# Designing a minibinder against a *Legionella* RNA 2',3'-cyclic phosphodiesterase

The site on this enzyme poses a problem of mixed chemistry. Arginines, lysines and histidines lie among glutamates, aromatic rings and prolines, so a binder must cover nonpolar surface while accommodating charges of both signs. All structures and binding effects described here were computed, and however reasonable they seem, none was measured.

Target sequence: MTSIRAFWGIQLPQAANNKLAGFIRSLQTHLADTNIRWSVPENLHITLQFLKSIDKEDIPSLIFKVGQHVQGISAFPIQLGKIELFPSSHKPHVISLEVRVNQSLISLANRIGEGIVHAGYAIEQRPYRAHLTLGRLRQKEKVLLPQDLMWADRGDIPVEEICLWESRPSHQGSCYLLLHKERLASV

Starting 65-residue binder: QNTTVPDDDGDIVTSDDYALWWFNKKYFDEDSPLREESPRLSPEERRRLFEEFRREFFRRYPFFR

This is the structural model for those sequences.
Amino acid sequence: MTSIRAFWGIQLPQAANNKLAGFIRSLQTHLADTNIRWSVPENLHITLQFLKSIDKEDIPSLIFKVGQHVQGISAFPIQLGKIELFPSSHKPHVISLEVRVNQSLISLANRIGEGIVHAGYAIEQRPYRAHLTLGRLRQKEKVLLPQDLMWADRGDIPVEEICLWESRPSHQGSCYLLLHKERLASV
Amino acid sequence: QNTTVPDDDGDIVTSDDYALWWFNKKYFDEDSPLREESPRLSPEERRRLFEEFRREFFRRYPFFR
């Protein structure tokens, strides 16, 4: 019996991904003397629900139950917000972009959570924090975010599908294996 | 107590750090409706406000405690 770490999330459309890749390169330049593991563009995502440990045998049932609970949810737009240090500027673990408050996104995350519980797994019982990770700090880094380097694009990013990924640790950070895509209903 | 809470990618932060993040979001974020009033609080007023917020936060989300 083999267990894996997994998450449900949103893969960014290519246009948004390309813009974010450019933004990350600009951050790398301004923060070149800080020890940061930057996200590779292929790994950019917004997590909806995290699964610390699931049995591989349960993956088909998990996909089915979550699919049932998100059935009928229509595609919707989201917007990215400001760059931030998480959990705080004096204890930074992560550099992320905020995802602007969006009730459709929160509802989607909650419905996925219901499907996970229906499949027999626990979910985290904390308020959903929508964000997009840009990079992770190694340890004891002081980071001063550039005031003149902000994510300014307020354009809509379509959410048209959700993905289930396995998260595998590696020496170079996490490696994500796509297990399933579920398309949302057309508007 | 400081129960550890994984972030959305599996990284771990303390429950106190998580509560503080939501406190700052509510009172000090640039989009907060309280943005104009909150910076005028004294350090002592901010500390008391956070202690009140923290108690309510863990009361509402008892999984952390």
């Amino acid at each position: 019996m083999t267990s894996i770490r997994a998450f449900w999330g949103i893969q960014l459309p290519q246009a948004a991904n390309n813009k974010l890749a450019g933004f990350i390169r600009s951050l790398q330049t301004h923060l070149a003397d800080t020890n940061i593991r930057w996200s590779v563009p292929e790994n950019l995502h917004i997590t909806l629900q995290f699964l610390k440990s699931i049995d591989k045998e349960d993956i088909p049932s998990l996909i089915f139950k979550v699919g049932q609970h998100v059935q009928g949810i229509s595609a919707f737009p989201i917007q990215l917000g400001k760059i931030e240090l998480f959990p705080s500027s004096h204890k930074p673990h992560v550099i992320s972009l905020e995802v602007r408050v969006n009730q459709s996104l929160i509802s989607l995350a909650n419905r996925i959570g219901e499907g996970i519980v229906h499949a027999g797994y626990a979910i985290e019982q904390r308020p959903y924090r929508a964000h997009l990770t840009l990079g992770r700090l190694r340890q004891k880094e002081k980071v001063l975010l550039p005031q003149d380097l902000m994510w300014a694009d307020r354009g809509d990013i379509p959410v048209e599908e959700i993905c289930l990924w396995e998260s595998r640790p590696s020496h170079q950070g996490s490696c994500y294996l796509l297990l399933h895509k579920e398309r949302l209903a057309s508007v | 107590q400081n129960t550890t809470v994984p972030d959305d990618d599996g990284d771990i932060v303390t429950s106190d750090d998580y509560a503080l993040w939501w406190f700052n979001k509510k009172y000090f974020d640039e989009d907060s409706p309280l943005r104009e009033e909150s910076p005028r609080l004294s350090p002592e007023e901010r500390r008391r406000l956070f202690e009140e917020f923290r108690r309510e936060f863990f009361r509402r989300y008892p999984f952390f405690r």

Each mutant was made from, and compared with, the best design so far, called the template. Mutations always refer to the binder.

## The acidic loop and outlying contacts

The first mutant, D8E, lengthened an aspartate that lay against target T47 and hydrogen-bonded to H131. The mutation was predicted to strengthen binding and entered the template. The glutamate hydrogen-bonded to target H45 and T47, made backbone hydrogen bonds with R5 and S167, and rested against F7, F50 and Y176. The extra methylene probably let the carboxylate reach further into this polar, aromatic-lined site.

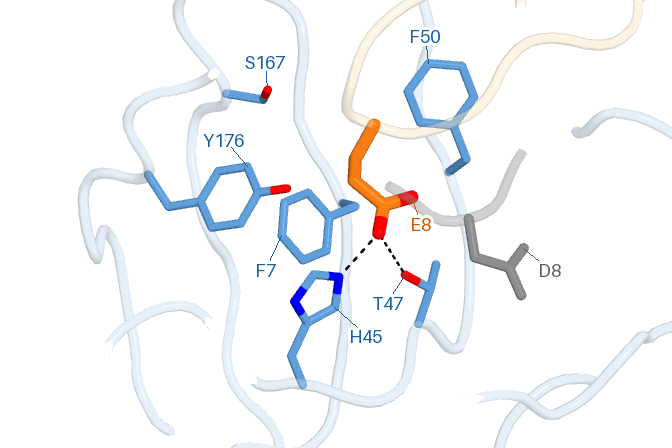
D8E near target F7, H45, T47, F50, S167 and Y176, with the old binder overlaid on the new pose (old side chain gray, new orange, target blue). Each close-up shows one of several predicted models, with close polar atoms joined by dashes; a bond that most other predictions lack is treated as absent in the text.

I12V and Y61H altered an isoleucine with a backbone hydrogen bond to target H93 and a tyrosine lying on target R126 and P127. The modelled interaction got weaker. V12 made no lasting contact, and H61 kept only P127. The smaller ring may have covered this loop less well, although either mutation could have been responsible.

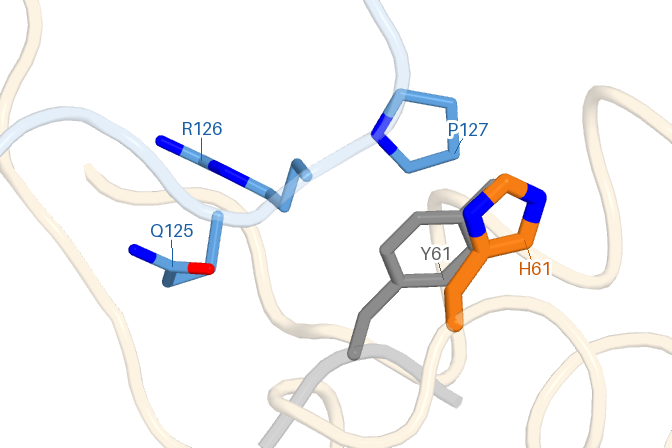
Y61H beside target Q125, R126 and P127.

D9H and D29W replaced two carboxylates. D9 had formed a salt bridge with target R136 and hydrogen bonds with S174 and Y176, while D29 had paired with target K82, close to the like charge of E98. A large predicted loss followed. No reliable pose emerged, perhaps because both ion pairs were removed at once.

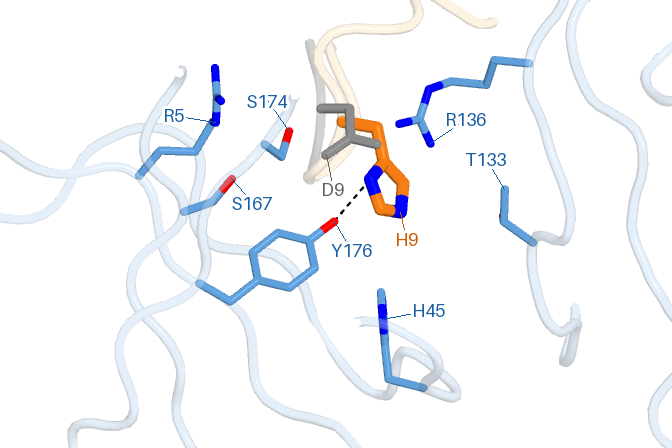
D9H among target R5, H45, T133, R136, S167, S174 and Y176.

## The helices and the target loop around P127

D29N neutralized the same partner of target K82, and the accompanying F57H replaced a ring resting on target P127. Together they were predicted to weaken binding. N29 had no stable partner, and H57 only grazed target R126 and P127. The lost salt bridge and the more polar ring were both plausible causes.

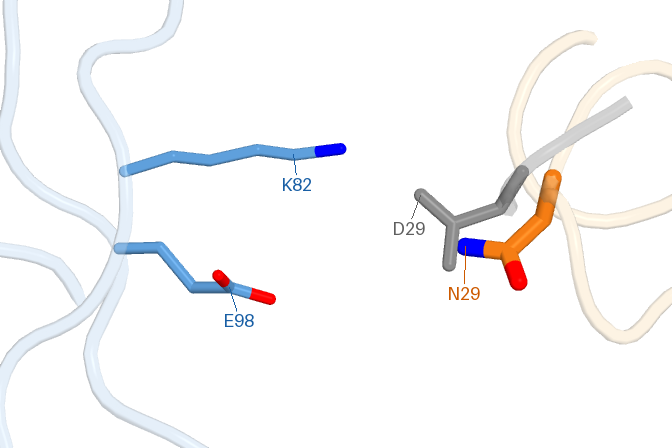
D29N with target K82 and E98.

Y18N removed a tyrosine that touched target F86, R126 and P127 and hydrogen-bonded to the P127 backbone. The result was a predicted loss. Asparagine retained only R126, apparently being too short and polar to span the patch.

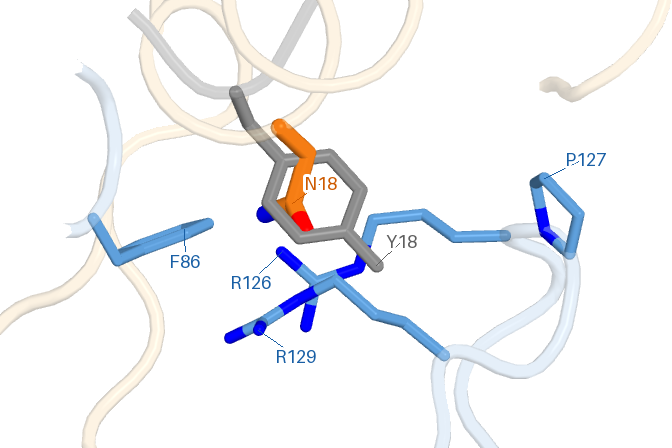
Y18N facing target F86, R126, P127 and R129.

## The binder's hairpin and the patch around target F86

P6T and G10P were introduced together. P6 had contacted target F50 and E124, with a backbone hydrogen bond to R126, and G10 had just brushed target R5. Modelled binding weakened. P10 settled against target R5 and F50, but T6 made only glancing contacts, the pose shifted, and binder E8 lost its hydrogen bonds with target R5 and T47. Proline's restricted backbone may have distorted the hairpin, though its effect was not isolated.

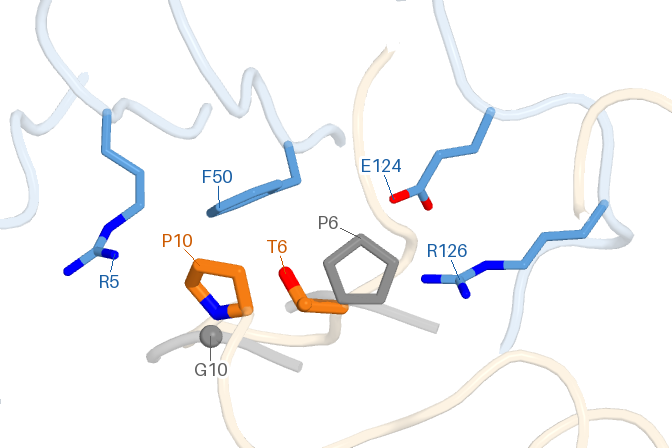
P6T and G10P near target R5, F50, E124 and R126.

The next mutant combined D9I, at the aspartate paired with target R136, and W22M, at a tryptophan covering target P127, Y128 and R129. It was predicted to weaken binding greatly and could not be placed with confidence. Losing a charged anchor along with a broad aromatic surface may explain this.

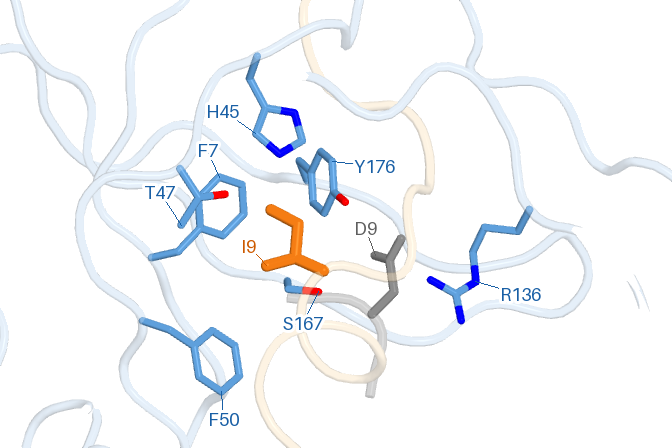
D9I with target F7, H45, T47, F50, R136, S167 and Y176.

W21F and F63Q changed rings that lay, respectively, on target F86, P87 and R129 and on target E124 and Q125. The modelled interaction got stronger, and both were retained. F21 preserved the tryptophan's contacts and added target E84, while Q63 hydrogen-bonded to the backbone of target Q125. A better-fitting ring, the new polar contact, or both could have contributed.

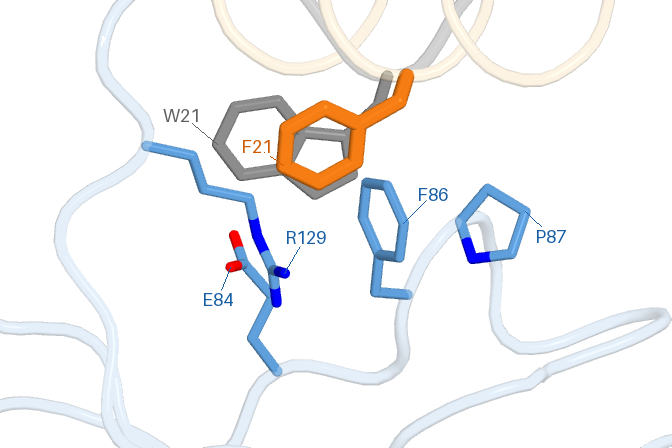
W21F against target E84, F86, P87 and R129.

P6E replaced a proline now touching only target F50, while R40K changed a residue with no persistent target contact. This pair gave a predicted gain and became the template. E6 formed salt bridges with target R5 and K52 and a backbone hydrogen bond to R126, whereas K40 remained unengaged. Charge complementarity at position 6 was a likely explanation, although P6E was never tested alone.

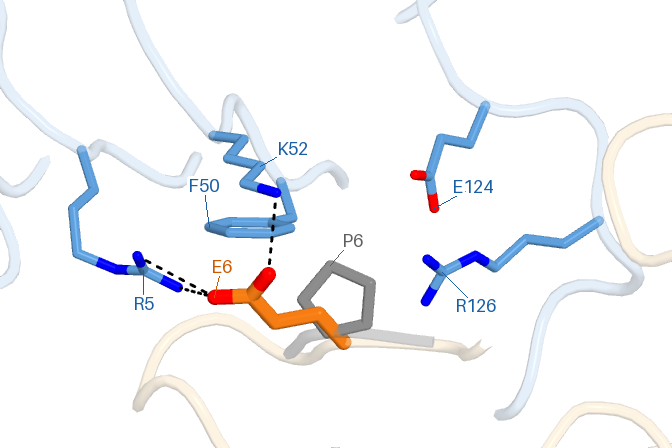
P6E among target R5, F50, K52, E124 and R126.

## The target R136 site and the aromatic contacts

D9M removed the carboxylate held by target R136, S174 and Y176, and F64W enlarged a ring lying on target R126. The mutant was predicted to weaken binding. M9 touched target T133 and R136 but made no polar bonds. W64 added target E124 and a hydrogen bond to the Q125 backbone, which perhaps could not make up for the missing charge.

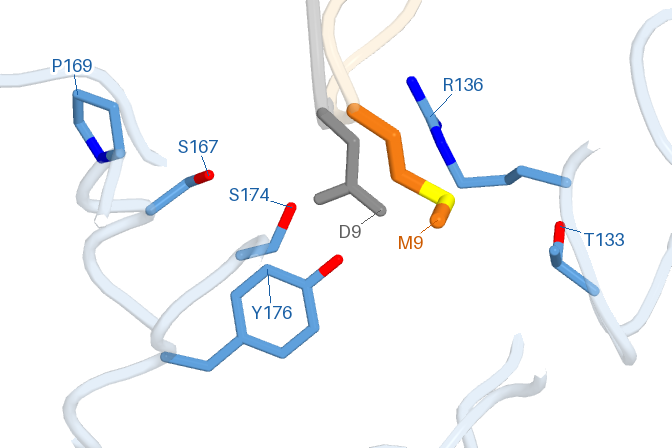
D9M beside target T133, R136, S167, P169, S174 and Y176.

Y61S truncated the tyrosine that now spanned target Q125, R126 and P127. The modelled interaction became weaker. Serine made no steady contact, suggesting, as the histidine variant had, that this position needed a large side chain to cover the loop.

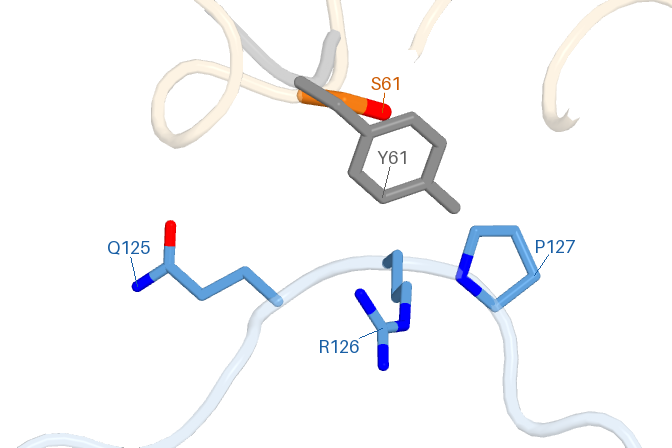
Y61S opposite target Q125, R126 and P127.

D9T again replaced the partner of target R136, this time with F21K, at the ring covering target E84, F86, P87 and R129. The predicted loss was large, and no dependable pose was found. Threonine could not supply the salt bridge, and lysine presumably suited the nonpolar patch beside R129 poorly, but their effects could not be separated.

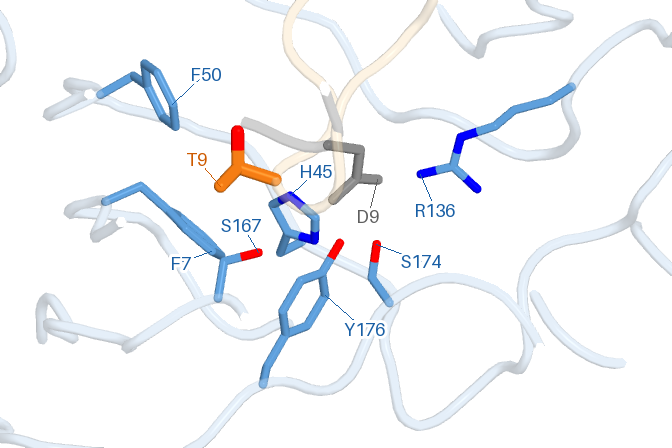
D9T near target F7, H45, F50, R136, S167, S174 and Y176.

## The periphery and the charged contacts

I12E, E30P and P39R were made together. I12 had a backbone hydrogen bond to target H93, E30 leaned on target K82, and P39 had no regular partner. The combination was predicted to strengthen binding and was carried forward. E12 kept the backbone bond, P30 scarcely reached K82, and R39 stayed unengaged, so the contacts did not explain the gain.

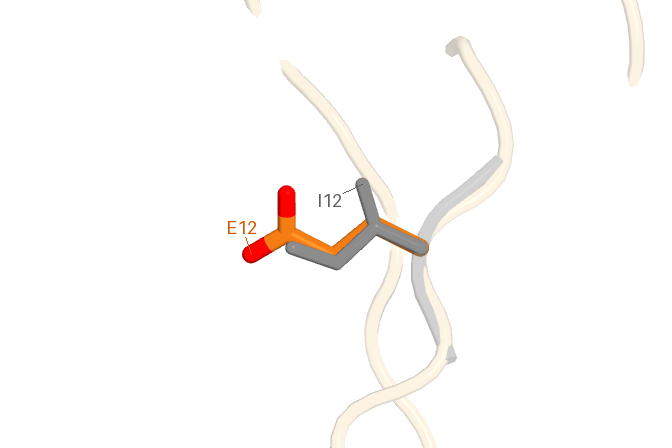
I12E, with no target residue close enough to be drawn.

E8A was paired with F64W, at the ring on target R126. E8 had touched target F7 and F50 and hydrogen-bonded with H45, T47 and S167. Binding weakened in the model. A8 retained only F50, binder D9 lost its hydrogen bond to target S174, and W64 made the same additional contacts as before. Emptying the glutamate's site was a plausible cause, but a cost from tryptophan could not be excluded.

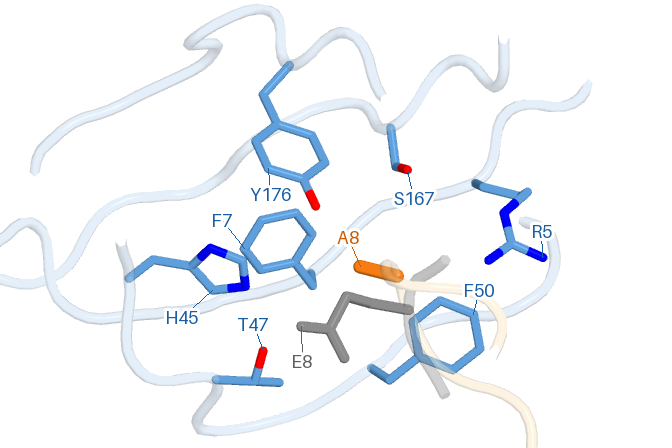
E8A among target R5, F7, H45, T47, F50, S167 and Y176.

D17L and K25R altered an aspartate that touched target P87 and paired with K91, and a lysine that paired with target E84 and E98 near K82. A large predicted loss resulted. L17 lost the salt bridge and hardly met P87, while R25 kept its ion pairs but approached the positive target R129. The lost attraction and new repulsion may both have mattered.

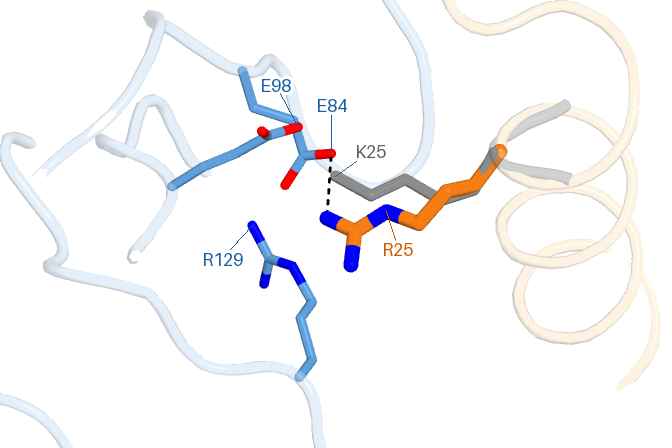
K25R with target E84, E98 and R129.

## What the site favors

The best design carried P6E, D8E, I12E, W21F, E30P, P39R, R40K and F63Q. It had a confidently modelled interface and was predicted to bind far more strongly than the starting binder.

Final sequence: QNTTVEDEDGDEVTSDDYALFWFNKKYFDPDSPLREESRKLSPEERRRLFEEFRREFFRRYPQFR

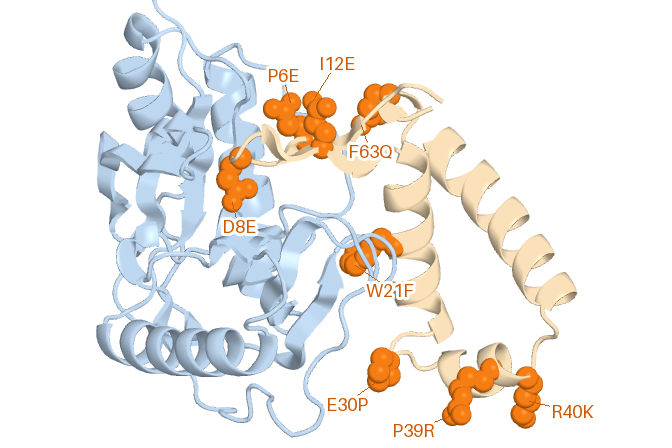
The final complex, with the target pale blue, the binder pale orange and the mutated side chains as orange spheres.

The predictions favored an acidic hairpin joined to an aromatic face. In the hairpin, binder E8 reached target H45 and T47, E6 paired with target R5 and K52, and D9 paired with target R136. On the aromatic face, binder Y18, F21, W22, F57 and Y61 covered the target surface around F86 and P127, with Q63 hydrogen-bonding alongside. Binder D17, K25 and D29 supplied complementary charges at the rim.

Single mutations most directly supported glutamate at binder position 8 and tyrosine at 18 and 61, where smaller residues were disfavored. Combined mutations argued, less decisively, against removing the charge at 9, 17 or 29, placing proline at 10 or arginine at 25, and giving up the aromatic rings at 21, 22 or 57.